A binder for this site on WhiB, a transcriptional regulator from Prauserella, had to deal with a largely helical surface where acidic side chains lay right beside nonpolar ones. The chemical problem was how to cover such a mixed surface, since greasy groups benefit from leaving water and charged groups pay for it. All the structures and binding outcomes here came from prediction, and none was measured.

Target sequence: MMPADWRLSAACRGHKDADLFFAPQTPVNVERALEICHDCPVQADCADEALTARIEHGIWGGLTEDDRAAIWRHELWEAAQTR

Starting minibinder, 72 residues: PRGLRYGIYREGGRIEAIFAIINENNRVFGVRVLVEDGRMRMRVRHPRVTREELREIRRIVERIIREFRARQ

Backbone model:
Amino acid sequence: MMPADWRLSAACRGHKDADLFFAPQTPVNVERALEICHDCPVQADCADEALTARIEHGIWGGLTEDDRAAIWRHELWEAAQTR
Amino acid sequence: PRGLRYGIYREGGRIEAIFAIINENNRVFGVRVLVEDGRMRMRVRHPRVTREELREIRRIVERIIREFRARQ
Repeated sequence: MMPADWRLSAACRGHKDADLFFAPQTPVNVERALEICHDCPVQADCADEALTARIEHGIWGGLTEDDRAAIWRHELWEAAQTR
Repeated sequence: PRGLRYGIYREGGRIEAIFAIINENNRVFGVRVLVEDGRMRMRVRHPRVTREELREIRRIVERIIREFRARQ
């Protein structure tokens, strides 16, 4: 397990279609990005980082901007209830 | 699962949910769920999800939704 260097190993980092992950998230673009993320050896680390660090833009680990925003909104609401 | 993050919302008579599930093989699944009229519909956004993976995903989703409803 080499989680500290996952960014160096990410399949999308050097991929010719890297701009796809920050392009408009149309159904076609999302599907193409997911195909690449599915083969990425560090997709789990990528998704976890984006969710934990609250990275708002782009597709990370197969999660769209809307996916992450919905999760964060709920988590924020839950945190407010326990304070 | 190795990782589970989610958001669940009740809006009127329906429940909508988004799950990010990381399984034991480090595969990531975005899952959208709608519960309306006592029926649950689940959509997994993944090009090559297996039947075994779907069964595990459904088990997780059903547990979390059930727990959410019990707290209402």

The binder met the target mainly through four strands and a loop. Each mutant was made from the best design so far and compared with it.

R5→A + R45→Q was predicted to weaken binding sharply. On binder strand 1, R5 had rested against target L51 and I71, hydrogen bonded to the L51 backbone and formed a salt bridge with target E75. Alanine kept only the I71 contact. On strand 4, R45 had touched target L34 and paired with target D67, whereas glutamine hardly reached either. Both mutations removed positive charge facing an acid, and their effects could not be separated.

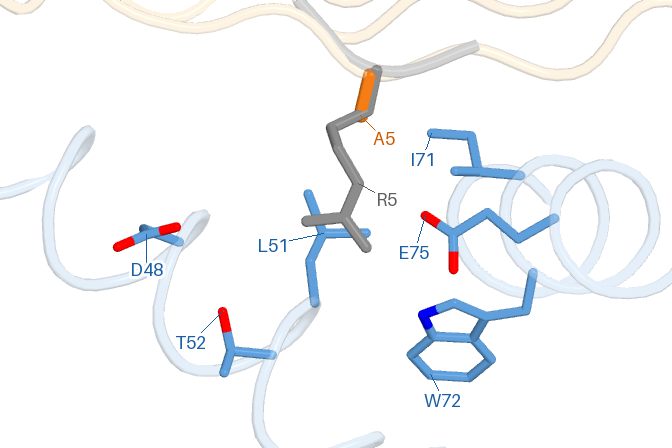
R5→A near target L51, I71 and E75, with the old side chain gray, the new one orange and target residues blue. Here and below, any dashes link polar atoms that lie close in one sampled model; the discussion ignores those that don't recur across predictions.

V49→P, in a binder loop, was predicted to be harmless but no help. Neither valine nor proline made a lasting contact with the target, which fit the neutral result. The mutation was not kept.

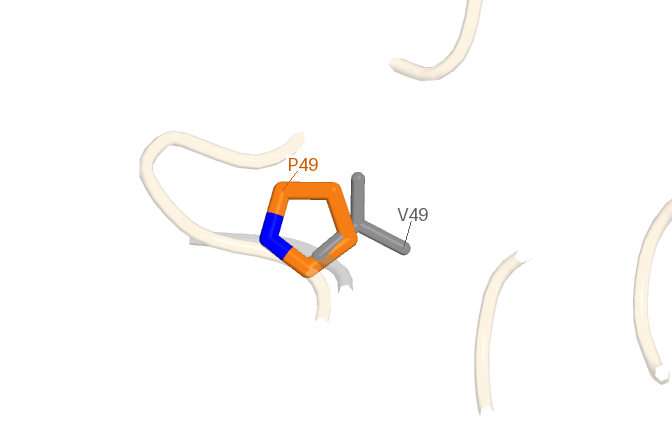
V49→P, with no target residue near enough to be drawn.

With R5→F + I8→K, the modelled interface deteriorated severely. These strand 1 mutations gave no reliable binding geometry, so the new contacts could not be read. Phenylalanine lacked the groups that R5 had used to bond with target L51 and E75. Binder I8 had hydrogen bonded to target H74 through its backbone, which lysine could do in principle, but the blame could not be divided.

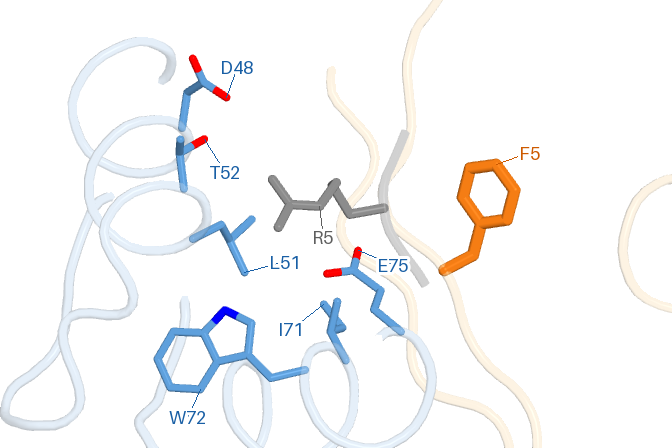
R5→F laid onto the earlier design's pose, near target L51, I71 and E75.

Y6→F + R48→Q was predicted to destabilize the complex greatly, and the mutant could not be placed with confidence. Binder Y6 had leaned on target H74, while R48 in the loop had lain against target H38 and paired with target E35 and D39. Losing a charge beside those acids seemed a likelier cause than losing a hydroxyl, although neither mutation was tested alone.

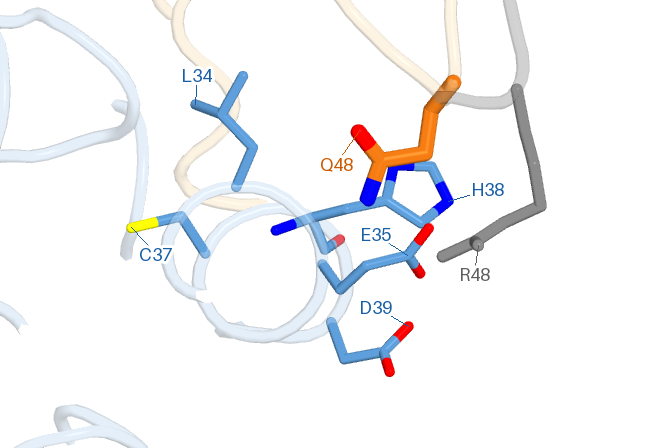
R48→Q overlaid on the earlier design's pose, near target E35, H38 and D39.

R45→K left predicted binding about the same and was not carried forward. Lysine preserved the salt bridge to target D67 but gave up arginine's contact with target L34. That suggested the L34 contact was dispensable here, at least while the positive charge remained.

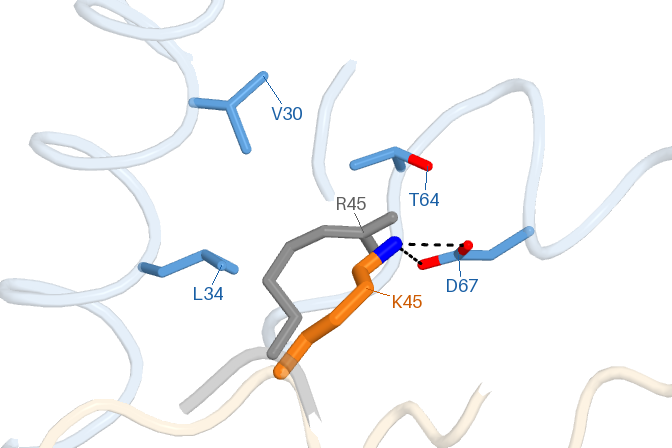
R45→K beside target V30, L34, T64 and D67.

R32→L, on binder strand 3, was predicted to be very harmful. Arginine had formed a salt bridge with target D67, and with leucine no trustworthy arrangement of the complex emerged. A short nonpolar side chain offers nothing to a carboxylate, so this single mutation pointed to that charge pair as an important anchor.

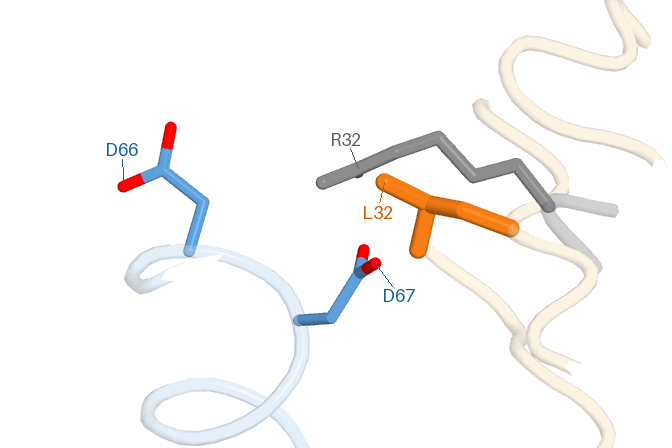
R32→L beside target D66 and D67.

L4→V + I18→V was predicted to strengthen binding, and this mutant became the best design so far. Binder position 4 on strand 1 had no persistent target contact before or after. On strand 2, V18 sat against target D67, A70 and I71 just as isoleucine had. Smaller side chains may have let the sheet settle more comfortably, but the contacts did not explain the gain or show which mutation supplied it.

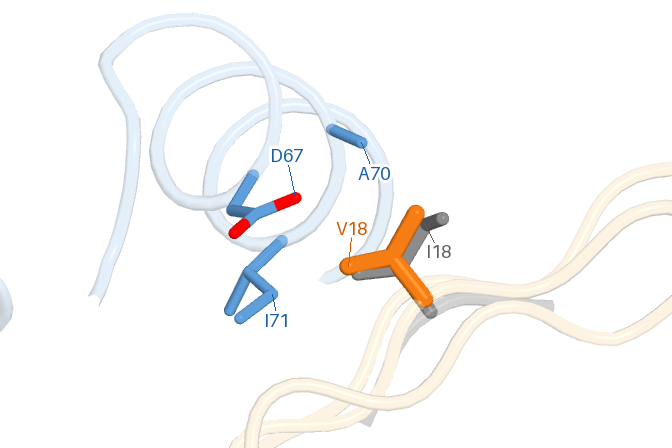
I18→V next to target D67, A70 and I71.

G7→S on strand 1 was predicted to diminish binding. Glycine had only grazed target A70, I71 and H74, whereas serine hydrogen bonded to the A70 backbone and pressed against I71 and H74. Binder P47 also reached target L34. However, binder R2 lost its salt bridge to target D45, and binder R5 came off target I71. Making room for a side chain apparently disturbed the rest of the strand.

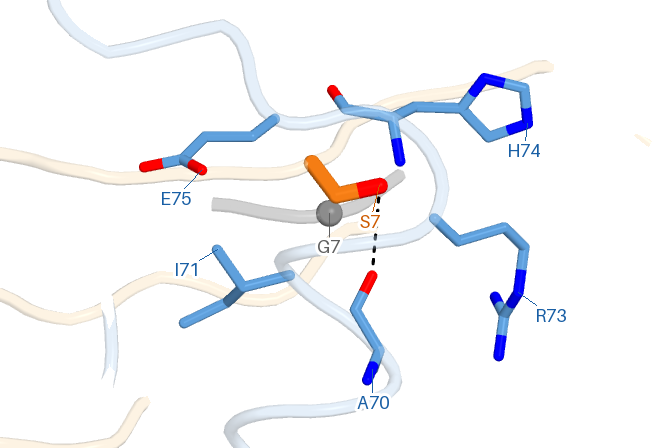
G7→S near target A70, I71 and H74.

The modelled interface deteriorated badly with A20→P + R71→A. On strand 2, proline kept alanine's contact with target L63 and added target I71, while the mutation in the binder's helix removed R71's salt bridge to target E78. Binder R5 also left target I71 and bonded to target T52. Proline lacks a backbone NH and often distorts a sheet, so strain, the lost charge pair or both could have been responsible.

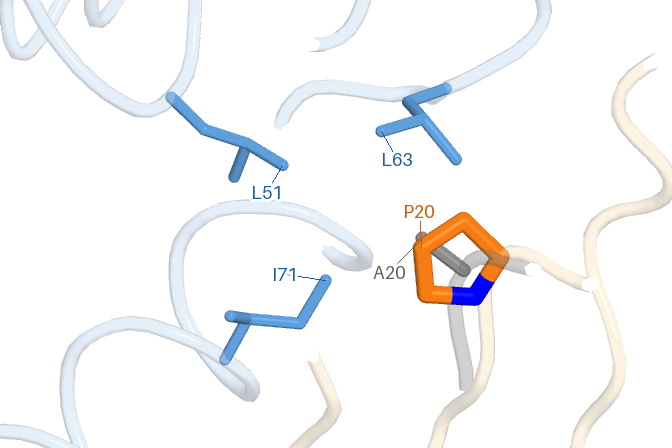
A20→P near target L51, L63 and I71.

H46→A, in the binder loop, was predicted to boost binding and joined V4 and V18 in the best design so far. Histidine had both touched and hydrogen bonded to target H38, while alanine merely brushed target L34. The gains appeared elsewhere: binder R2 reached target A44 and paired with target D48, and binder I22 also met D48. Binder N26 and V28 lost their packing with A44, and V28 lost its backbone hydrogen bond to target Q43. Removing the ring seemed to let the binder shift to a better overall fit.

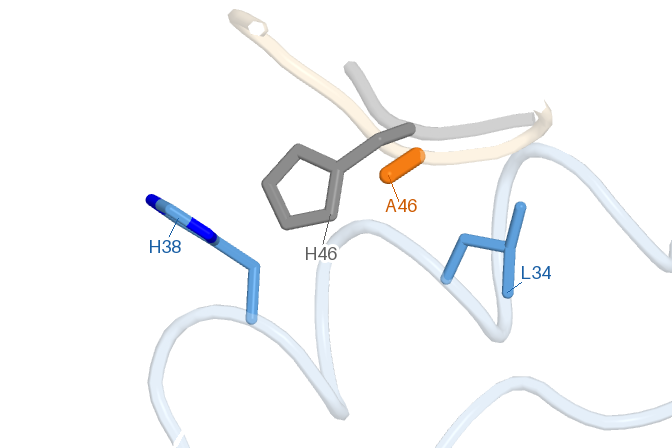
H46→A beside target L34 and H38.

Y9→F + V28→L was predicted to be harmful. On strand 1, phenylalanine still lay against target A70, R73 and H74, but without the hydroxyl it lost the hydrogen bonds to the A70 and H74 backbone. On strand 3, leucine touched target Q43, A47 and L63 as valine had, so its extra bulk found no new partner. Binder R2 also lost its salt bridges, and new ones from binder R45 and R48 evidently did not make up the losses. Either mutation could have contributed.

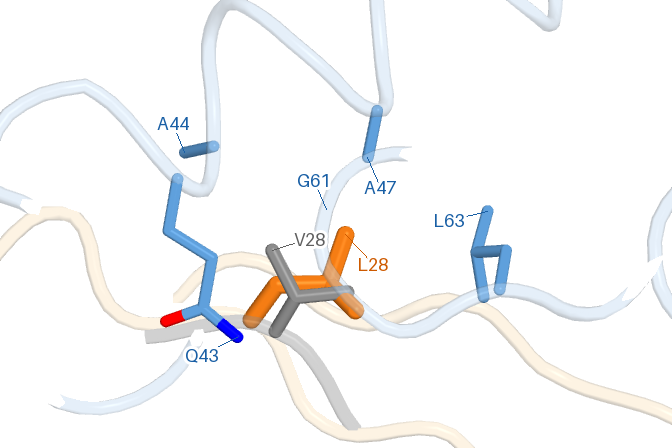
V28→L among target Q43, A44, A47 and L63.

For A20→L + N26→R, the prediction was a destabilized complex. Leucine added target A47 to the existing contact with target L63. On strand 3, N26 had hydrogen bonded to the backbone of target C40, P41, Q43 and A44, and arginine traded that network for a salt bridge with target D45. Binder R2 meanwhile lost target D45 and D48. A compact amide probably suited this stretch of backbone better, though crowding by leucine was also possible.

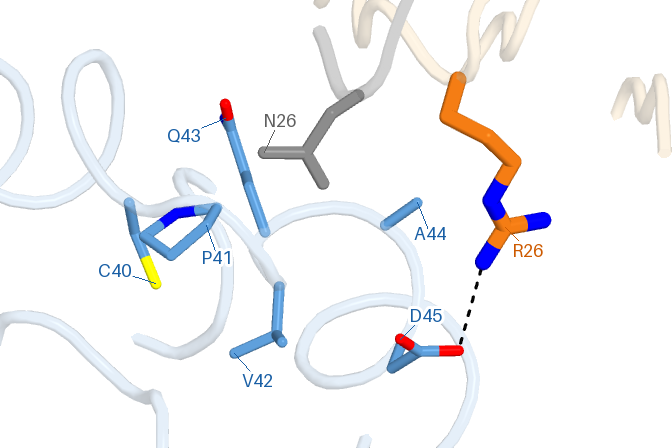
N26→R alongside target residues C40 through D45.

R5→I + R32→K was predicted to diminish binding drastically. Isoleucine retained the nonpolar contacts with target L51 and I71, but neither the L51 hydrogen bond nor the salt bridge to target E75. Lysine, despite its charge, scarcely reached target D67, and binder R2 lost its acidic partners too. The combined result suggested that one or both sites needed arginine's reach and polar tip.

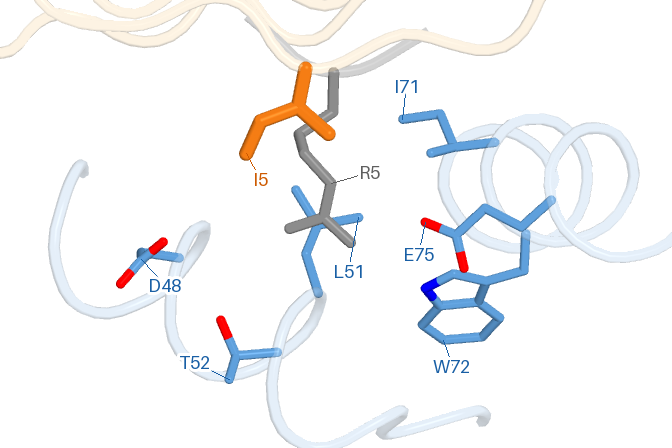
R5→I near target L51, I71 and E75.

A46→Y + R71→A was predicted to weaken binding. Tyrosine put a ring back against target H38, and the contacts partly reverted to those seen with histidine: binder V28 regained its backbone bond to target Q43, while binder R2 and I22 let go of target D48. This fit the idea that a small residue at binder position 46 allowed better seating. The salt bridge from binder R71 to target E78 vanished as well, so the ring could not take sole blame.

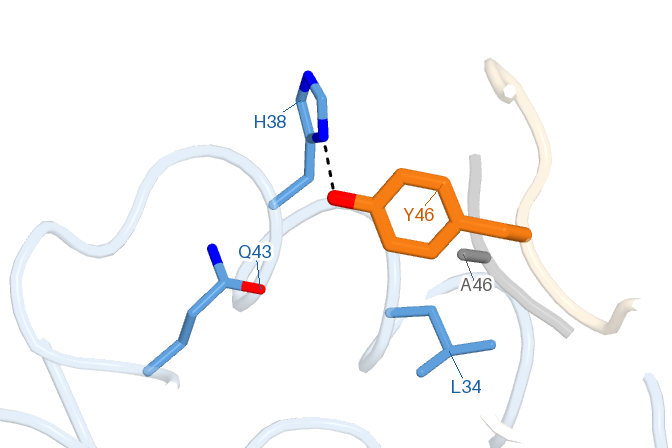
A46→Y near target L34, H38 and Q43.

R5→A by itself was predicted to destabilize the complex severely. Alanine still touched target I71 but lost both the packing and the hydrogen bond at target L51, along with the salt bridge to target E75. This mutant isolated the importance of R5. Arginine probably suited the spot because its carbon chain could cover nonpolar residues while its tip served a backbone carbonyl and an acid.

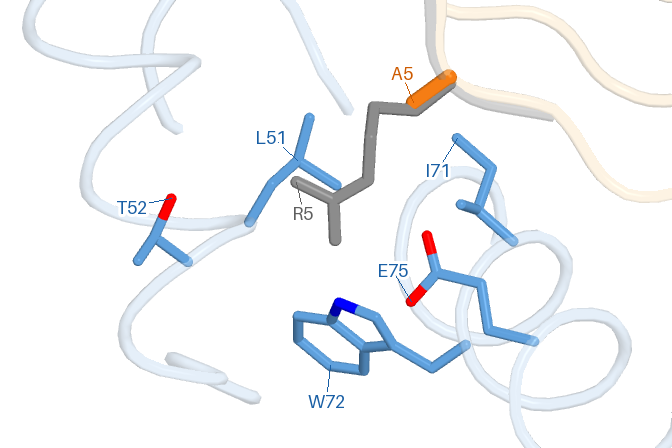
R5→A beside target L51, T52, I71, W72 and E75.

With V18→K, the modelled interface deteriorated greatly. Valine had fitted against target D67, A70 and I71, but lysine retained only A70 and formed no salt bridge with D67. Binder R5 also lost its hydrogen bond to target L51. Despite the nearby acid, this position appeared to call for compact nonpolar packing.

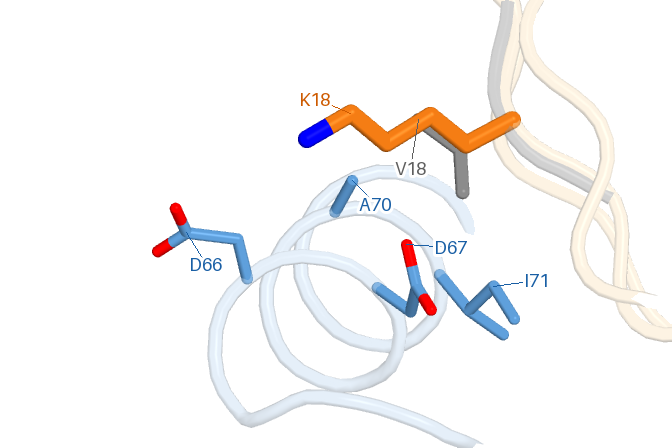
V18→K near target D66, D67, A70 and I71.

Y6→F + V18→F was predicted to diminish binding. Binder F6 kept tyrosine's contact with target H74. Binder F18 held on to target D67 and I71 but exchanged target A70 for L63, while the bonds from binder R5 to target L51 and from binder R2 to target D48 disappeared. The larger ring at position 18 may have displaced the sheet, although a contribution from Y6→F was not excluded.

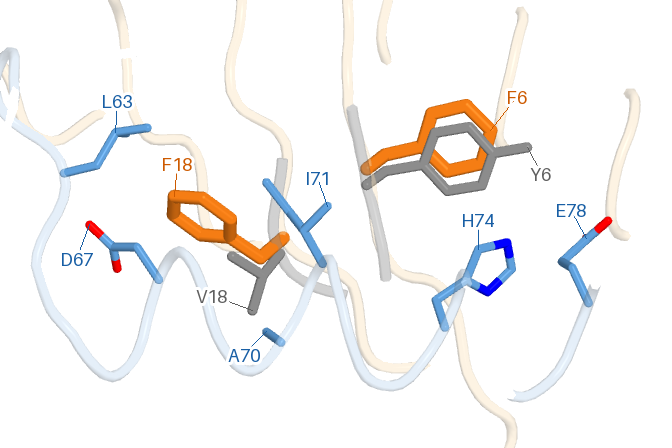
V18→F and Y6→F with target L63, D67, A70, I71 and H74.

Y6→I + G7→Q was predicted to be highly harmful, and no dependable binding geometry was found. Before the mutations, binder Y6 had rested on target H74, and G7 had lightly touched the helix bearing target A70, I71 and H74. Glutamine may have been too large for that gap, and the missing aromatic ring may also have mattered.

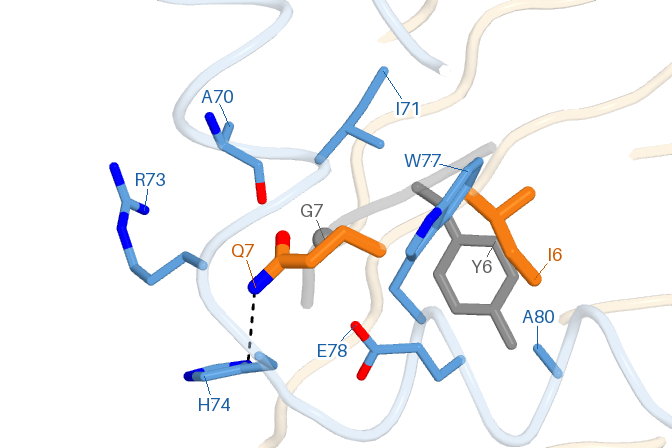
G7→Q and Y6→I placed on the earlier design's pose, near target A70, I71, H74 and W77.

G7→S, this time in the design carrying A46, was predicted to weaken binding sharply. Serine again hydrogen bonded to the backbone of target A70, and it pressed on A70 and target H74, which glycine had only skimmed. Binder Y9 lost its own bond to the A70 backbone, and binder R2 lost target A44 and D48. Serine may have competed with tyrosine for the carbonyl or nudged the strand aside. In both backgrounds, the new hydrogen bond came with a poorer prediction.

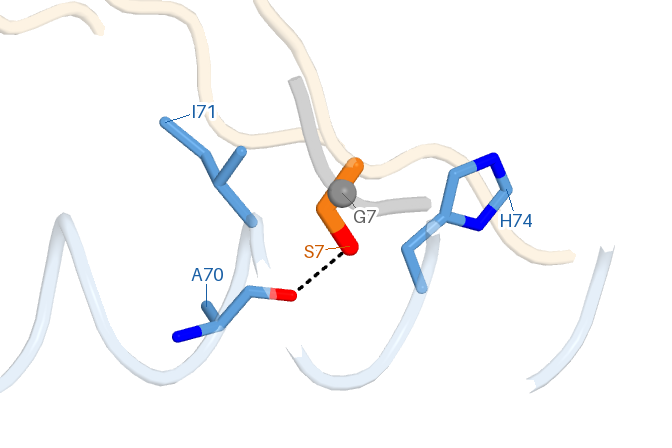
G7→S beside target A70, I71 and H74.

The best design overall carried L4→V + I18→V + H46→A. It was predicted to bind far more strongly than the starting design, and its interface was modelled with confidence.

Final sequence: PRGVRYGIYREGGRIEAVFAIINENNRVFGVRVLVEDGRMRMRVRAPRVTREELREIRRIVERIIREFRARQ

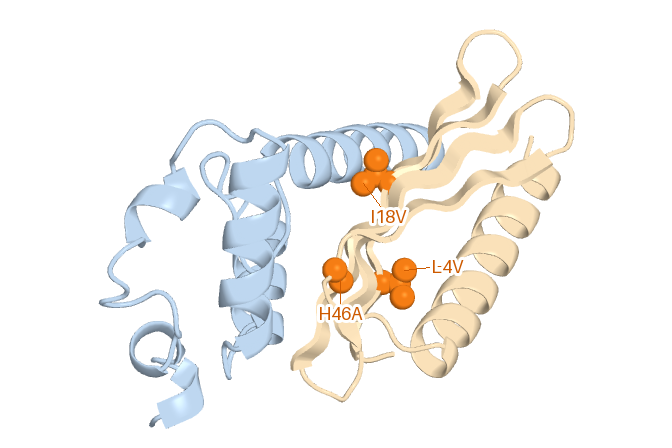
The whole final complex, with the target pale blue, the binder pale orange and the side chains that differ from the start as orange spheres.

The predictions favored a binder with long positive side chains around a compact nonpolar center. The clearest anchors were binder R5, spanning target L51, I71 and E75, and binder R32, paired with target D67. Further salt bridges ran from binder R2 to target D45 and D48, from binder R48 to target E35, and from binder R71 to target E78, though none of these was tested alone. Binder position 45 accepted lysine as well as arginine.

In the center, the models favored modest nonpolar residues, with binder V18, A20, I22 and V28 covering the surface around target A44, A47, L63, A70 and I71. They also preferred very small residues at binder G7 and A46. Binder Y9 and N26 supplied hydrogen bonds to the target backbone and Y6 rested on target H74, and all looked worth keeping, on the weaker evidence of paired mutations.

The predictions argued against shortening or neutralizing the anchor arginines, putting lysine at binder position 18 and adding a side chain at position 7. Less certainly, they disfavored proline in strand 2 and extra bulk at binder positions 18, 20, 28 and 46. A new local contact often came with losses elsewhere, so the favored side chains were those that fit their own spot and left the other anchors in place.